Engineer: The target is a cytidine deaminase from the Terrabacteria group, possibly a single domain of it, and the binder is a 77-residue minibinder.

Target sequence: MLLDAARTAATHAYAPYSRFEVGAALSTPTGEVFTGCNVENASFGETICAERVAVTTMVAAGHRSIDAIAVVGSTDPCWPCGACRQVLAEFGCRRVIVDGPEGPMEMEFTDLLPHAFGGPA

Starting design: RKFVRVFEADVKQQIEIARNVAELNDLELLEGFAEYARREIALIAGGALPEDRPDVRRLRAELERAIEEILREKRAQ

Predicted starting complex, target first:
Amino acid sequence: MLLDAARTAATHAYAPYSRFEVGAALSTPTGEVFTGCNVENASFGETICAERVAVTTMVAAGHRSIDAIAVVGSTDPCWPCGACRQVLAEFGCRRVIVDGPEGPMEMEFTDLLPHAFGGPA
Amino acid sequence: RKFVRVFEADVKQQIEIARNVAELNDLELLEGFAEYARREIALIAGGALPEDRPDVRRLRAELERAIEEILREKRAQ
Repeated sequence: MLLDAARTAATHAYAPYSRFEVGAALSTPTGEVFTGCNVENASFGETICAERVAVTTMVAAGHRSIDAIAVVGSTDPCWPCGACRQVLAEFGCRRVIVDGPEGPMEMEFTDLLPHAFGGPA
Repeated sequence: RKFVRVFEADVKQQIEIARNVAELNDLELLEGFAEYARREIALIAGGALPEDRPDVRRLRAELERAIEEILREKRAQ
């Protein structure tokens, strides 16, 4: 399951400043899975979010479409960060899955970023 | 409203992180985070505009008040 992969990825996070460890796992429409964890920097603008690590890994492997992404953090729920919502939109992300207080929650991506630049084609 | 509930969680999360960063007792680091958190929340809110959203405005003000309070406490030390 994507949530399990995201949970595993979160254990590798580098978050000494926030102590907020995040993991992400995305799936392509054809079933490939790519993961990431956040990598903080003391200059917070240089922080790389877990979602972005997963997306860049996907593209580096030759895939350009996202079906779903699961995000897990220190709180329930942990939604994708603001900048990464636009990045997910670029590759046509359809669904977002998080841990909720009563179990997994799923949301249509357009509920997170209703007015994305460009939008999926 | 699903976006507003997500946005509320986004704001709460940034405030919690700010408190964690404040515990490191490094004012410059905390000030850098405050600037980052404001930018992140502005990016999320921009995806919800073009219309006036009082609940989004209220939540953004909540973030600002919380960050200002955390900074004020650390600057007084």

How does the binder sit?

Analyst: Its first helix runs from the target's Trp79, Met107 and Leu112 to a loop bearing Tyr17, Ser18 and Phe20. Along the way, binder Lys2 and Asp10 form salt bridges with target Asp111 and Arg85. The second helix covers the target's Phe44, Gly82 and Ala83 and reaches His115. Every structure and binding effect here is computed rather than measured.

Engineer: Binder Glu40, in the second helix, hydrogen-bonds to the backbone of target Gly82 and Ala83. Does the binder bind better with Glu40→Ile?

Analyst: No, it is predicted to bind far worse, and the model cannot place it reliably. Isoleucine cannot accept hydrogen bonds, so it probably leaves those backbone groups without a partner. The starting sequence remains our working design.

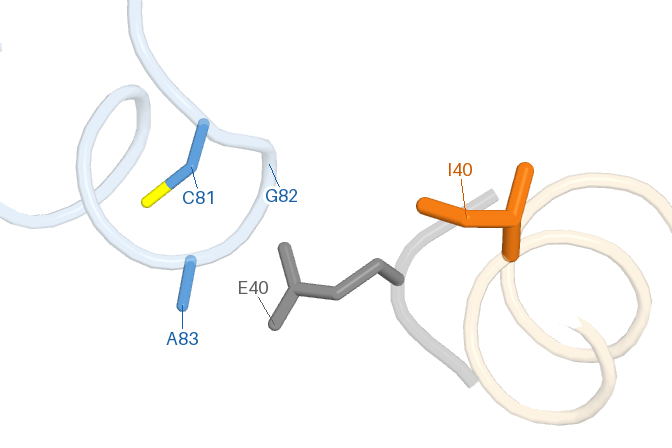
Glu40→Ile, laid onto the earlier pose, near target Cys81, Gly82 and Ala83, with the old side chain gray, the new one orange and target residues blue. Each close-up shows one of several predicted models, with close polar atoms joined by dashes; the text goes by what most predictions agree on, which may be fewer bonds.

Engineer: Val6, in the binder's first helix, rests against target Trp79, Met107 and Leu112. After Val6→Tyr, how well does it bind?

Analyst: Probably about as well as before. Tyrosine keeps those neighbors and reaches target Asp111, while binder Ala9 meets Trp79. The extra contact brings no apparent benefit, so valine stays.

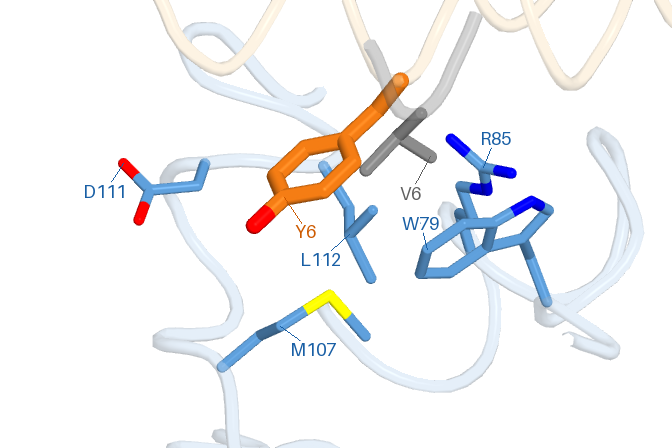
Val6→Tyr with target Trp79, Arg85, Met107, Asp111 and Leu112.

Engineer: Binder Phe33, in the second helix, lies against target Phe44. What's the verdict on Phe33→Tyr?

Analyst: Indifferent, with no real change predicted. The ring still meets Phe44, and the added hydroxyl finds no hydrogen-bond partner on the target. Phenylalanine stays.

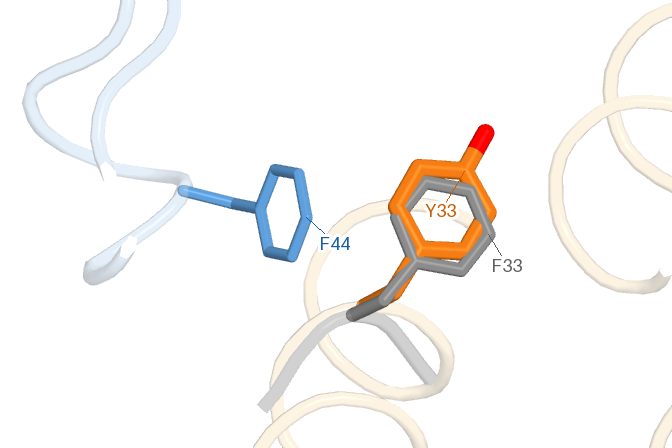
Phe33→Tyr beside target Phe44.

Engineer: Ile17 in the binder's first helix touches target Ser18 and Phe20. Does Ile17→Thr sacrifice binding strength?

Analyst: No, predicted strength is preserved. Threonine, also branched near the backbone, keeps both contacts, suggesting that a smaller, more polar residue suffices. Elsewhere, binder Leu43 meets target Gly82, and binder Leu49 meets Pro114 and His115. The mutation is not carried forward.

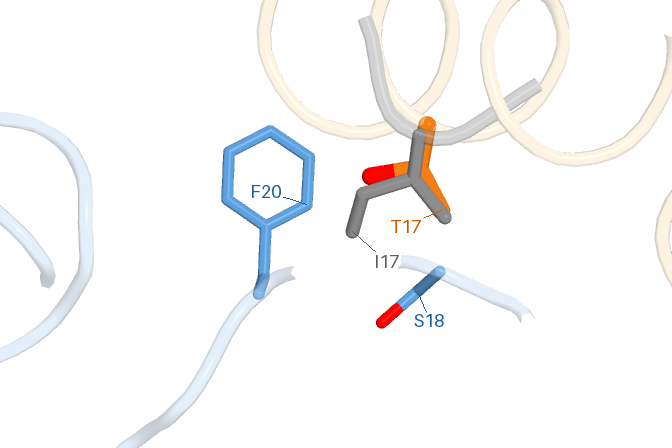
Ile17→Thr beside target Ser18 and Phe20.

Engineer: Back to binder Glu40 and its bonds to the target backbone at Gly82 and Ala83. Is binding better with Glu40→Tyr?

Analyst: No, the prediction is worse, and this mutant has no dependable pose. Tyrosine can hydrogen-bond, but a bulky neutral ring is probably a poor substitute for a carboxylate at the start of a target helix, where exposed backbone NH groups favor negative charge. Glutamate stays.

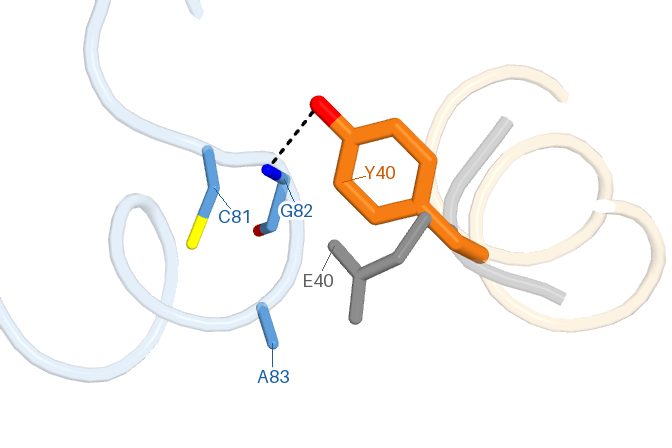
Glu40→Tyr near target Cys81, Gly82 and Ala83.

Engineer: Gly47, late in the binder's second helix, makes a backbone-to-backbone hydrogen bond with target His115. How does binding fare after Gly47→Ser?

Analyst: Probably better than before. That bond disappears, but serine nestles against target Leu113 and His115. Binder Leu43 also meets target Gly82, and binder Leu49 meets Pro114. Those contacts appeared with Ile17→Thr too, without benefit, so the likelier explanation is having a side chain that reaches Leu113. Ser47 enters the working design.

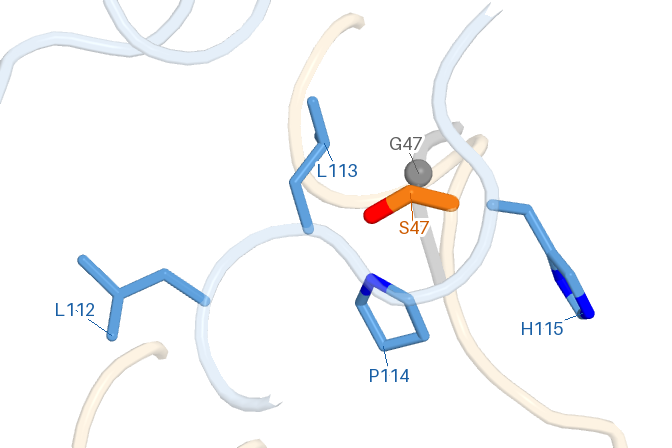
Gly47→Ser with target Leu112, Leu113, Pro114 and His115.

Engineer: With Ser47 in place, binder Phe33 still leans on target Phe44. What's the verdict on Phe33→Tyr now?

Analyst: Indifferent again in the predictions. The Phe44 contact persists, so either ring seems to serve. We keep phenylalanine.

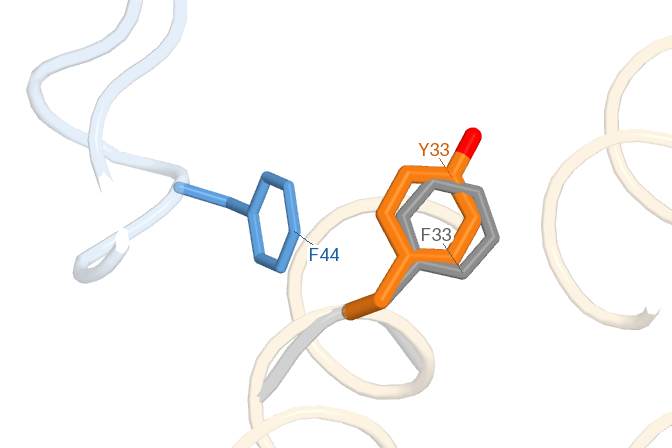
Phe33→Tyr, in the Ser47 design, beside target Phe44.

Engineer: In this design, binder Val6 touches target Trp79 and Met107. Does Val6→Arg sacrifice strength?

Analyst: Yes, predicted strength drops. Arginine keeps those contacts and extends to target Asp111 and Leu112, but binder Lys2 loses its packing and salt bridge with Asp111. Arginine may displace the lysine without forming a bridge of its own, while bringing charge onto a largely hydrophobic patch. Valine stays.

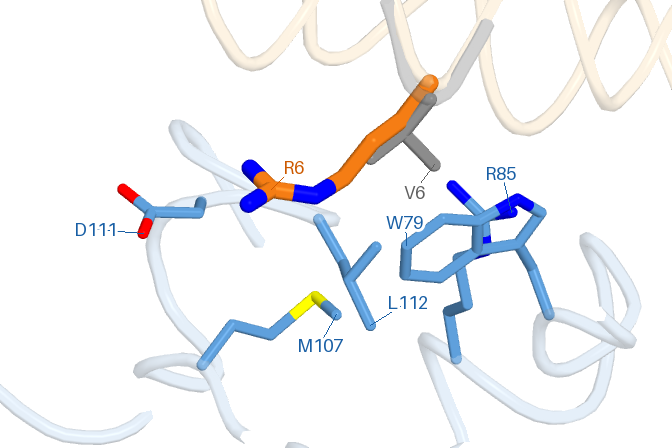
Val6→Arg with target Trp79, Arg85, Met107, Asp111 and Leu112.

Engineer: Asn20, in the binder's first helix, touches target Ser18 and hydrogen-bonds to its backbone. Does Asn20→Leu bind better?

Analyst: No, about the same is expected. Leucine still touches Ser18, though the hydrogen bond goes, as does binder Ile17's contact with that serine. The bond seems dispensable, or hydrophobic packing compensates. We keep asparagine.

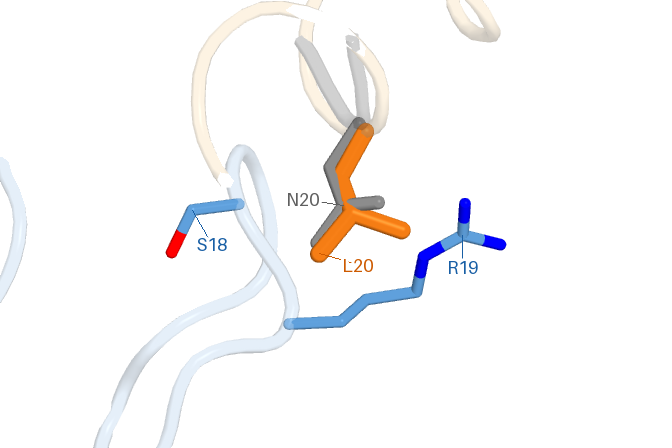
Asn20→Leu beside target Ser18 and Arg19.

Engineer: Binder Ser47 sits against target Leu113 and His115. After Ser47→Leu, how well does it bind?

Analyst: Probably about as well. Leucine retains Leu113 but lets go of His115. Binder Lys2 picks up target Met107, while binder Glu40 loses its bond to Ala83. This fits the idea that reaching Leu113 matters more than serine's hydroxyl. Serine stays.

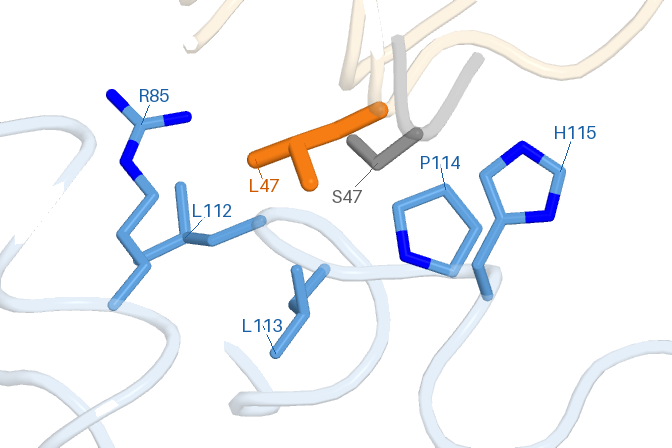
Ser47→Leu with target Arg85, Leu112, Leu113, Pro114 and His115.

Engineer: Binder Leu49, in the loop after the second helix, rests on target Pro114. What's the verdict on Leu49→Phe?

Analyst: Unfavorable, with weaker binding predicted. Phenylalanine makes no lasting contact with the target. Binder Pro50 now touches target His115, while Ser47 loses it. The rigid ring may not fit where leucine did, shifting the loop. Leucine stays.

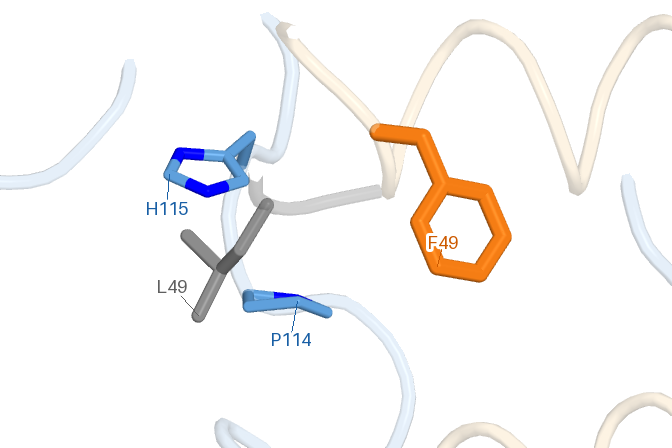
Leu49→Phe near target Pro114 and His115.

Engineer: Returning to binder Phe33 against target Phe44, does Phe33→Ile sacrifice strength?

Analyst: Yes, in the predictions it does. Isoleucine still touches Phe44, but binder Ile17 and Asn20 both detach from target Ser18, hydrogen bond included. Asn20→Leu lost that bond harmlessly, so it is unlikely to be the whole reason. Since tyrosine is tolerated here, a broad aromatic ring probably seats the helices better. Phenylalanine stays.

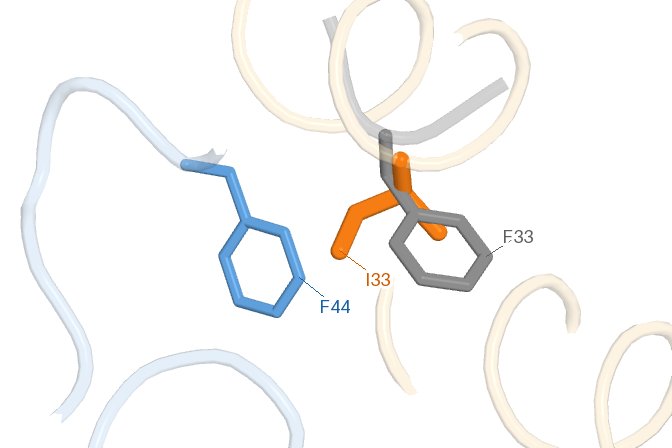
Phe33→Ile beside target Phe44.

Engineer: Glu16, in the binder's first helix, only grazes target Thr75. Is binding better with Glu16→Arg?

Analyst: No, it is modelled as about the same. Arginine settles against Thr75, while binder Gln13 loses a hydrogen bond it makes to that threonine in the working design. Charge seems to matter little at this edge, and glutamate stays.

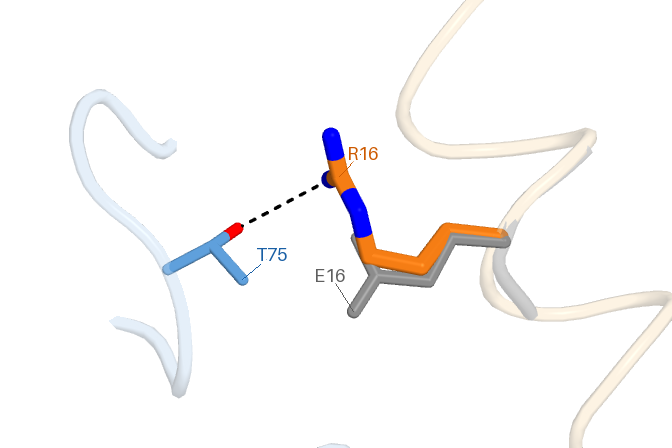
Glu16→Arg beside target Thr75.

Engineer: Take binder Val6 again, against target Trp79 and Met107. How well does it bind after Val6→Phe?

Analyst: Probably less well than before. The ring adds contacts with target Asp111 and Leu112, and binder Gln13 loses its bond to Thr75. That doesn't explain the drop, since Glu16→Arg lost the same bond without harm. Nor does bulk alone, since tyrosine was tolerated here, albeit before Ser47. We keep valine.

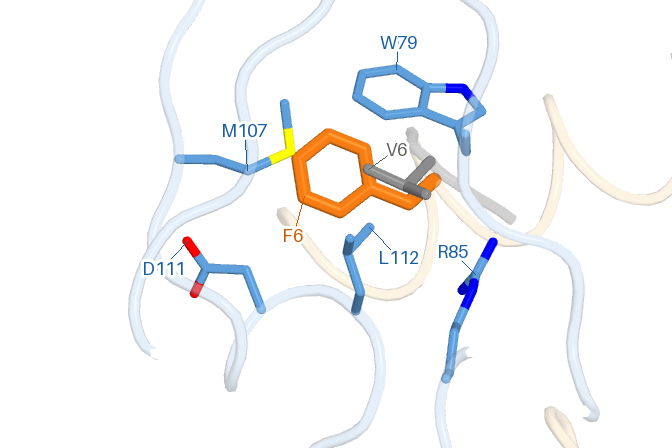
Val6→Phe with target Trp79, Arg85, Met107, Asp111 and Leu112.

Engineer: What's the verdict on Glu16→Ser, at the binder position that just brushes target Thr75?

Analyst: Indifferent, with no real change expected. Serine has no persistent contact with the target, and binder Gln13's bond to Thr75 goes again. Position 16 appears to contribute little, whether acidic, basic or small. Glutamate stays.

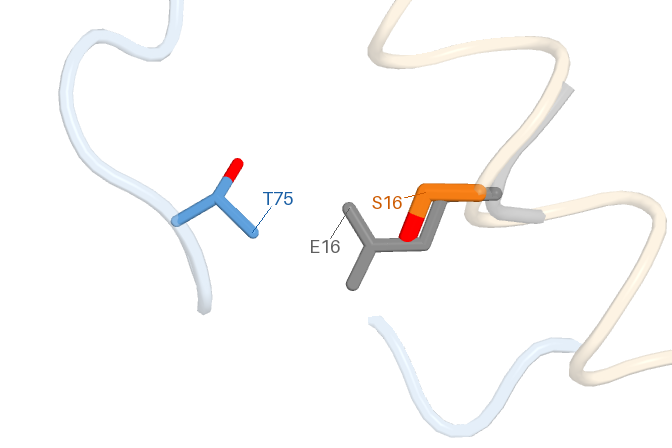
Glu16→Ser near target Thr75.

Engineer: Binder Glu40 still bonds to the backbone of target Gly82 and Ala83. Does Glu40→Asp sacrifice strength?

Analyst: No, predicted strength improves. Aspartate keeps those bonds and also fits against target Cys81, while binder Val21 gains contact with target Phe44. It offers the carboxylate that isoleucine and tyrosine lack, on a shorter, less flexible arm that probably lets the binder sit closer. Asp40 joins Ser47 in the working design.

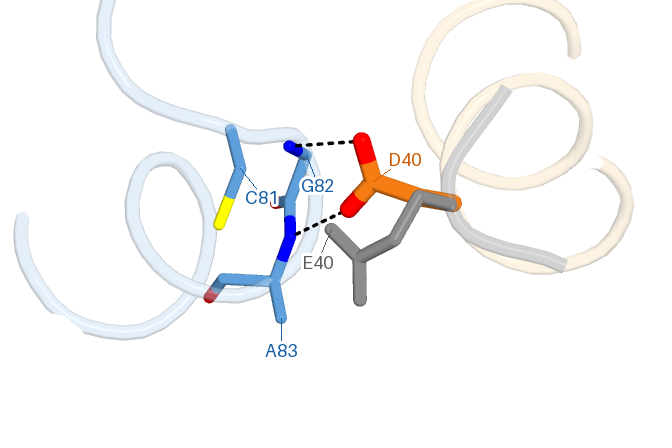
Glu40→Asp with target Cys81, Gly82 and Ala83.

Engineer: Leu29, early in the binder's second helix, touches target Tyr17, Ala42 and Phe44. Does the binder bind better with Leu29→Ile?

Analyst: Yes, far better by prediction. Isoleucine keeps Tyr17 and Phe44 but gives up Ala42, and its surroundings rearrange. Binder Leu24 moves from target Tyr17 to Ser18 and Arg19, binder Asn25 hydrogen-bonds to Tyr17's backbone, and binder Ile17 leaves Ser18. The two side chains are isomers, so shape is the likely cause: the different branching may let the turn between the helices settle onto the target loop. Ile29 is carried forward.

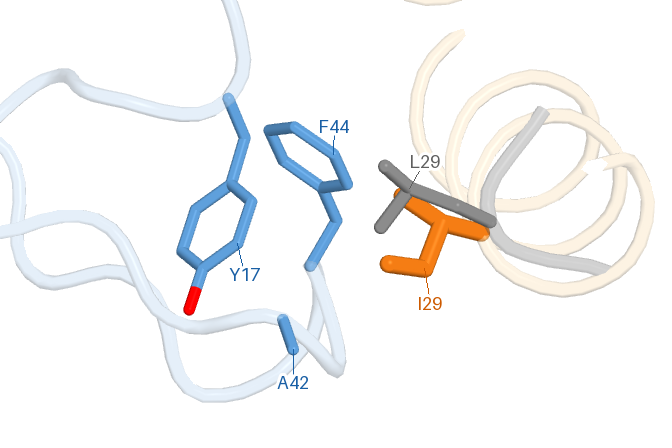
Leu29→Ile with target Tyr17, Ala42 and Phe44.

Engineer: Which design comes out best overall?

Analyst: The one combining Gly47→Ser, Glu40→Asp and Leu29→Ile. It is predicted to bind far better than the start, with a confidently modelled interface.

Final design: RKFVRVFEADVKQQIEIARNVAELNDLEILEGFAEYARRDIALIAGSALPEDRPDVRRLRAELERAIEEILREKRAQ

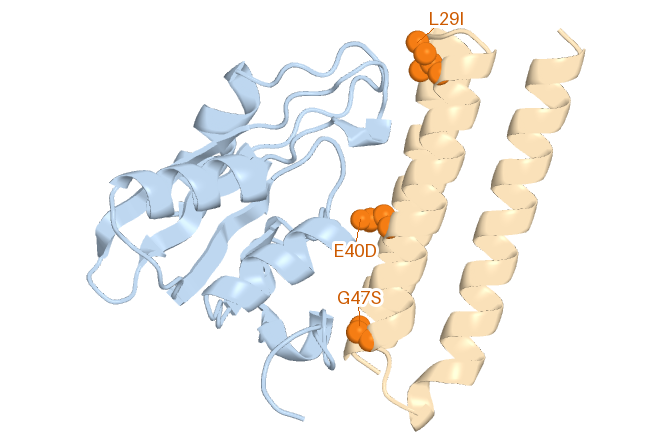
The whole final complex, with the target pale blue, the binder pale orange and the side chains that differ from the start as orange spheres.

Engineer: So what does this target want from a binder?

Analyst: The predictions favor a carboxylate at binder position 40, preferably aspartate, facing the target backbone at Gly82 and Ala83. Around target Tyr17 and Phe44, they favor isoleucine at 29 and an aromatic ring at 33. Near target Leu113 and Pro114, they favor serine or leucine over glycine at 47, with leucine at 49. Valine suffices at 6, against target Trp79. The salt bridges from binder Lys2 and Asp10 remain in the final model, though neither residue was mutated, and positions 16, 17 and 20 tolerate the changes tried.

The predictions argue against isoleucine or tyrosine at 40, isoleucine at 33, phenylalanine at 49, and arginine or phenylalanine at 6. Larger side chains often add contacts without improving predicted binding, while shortening an acid or moving a branch point can improve the modelled fit.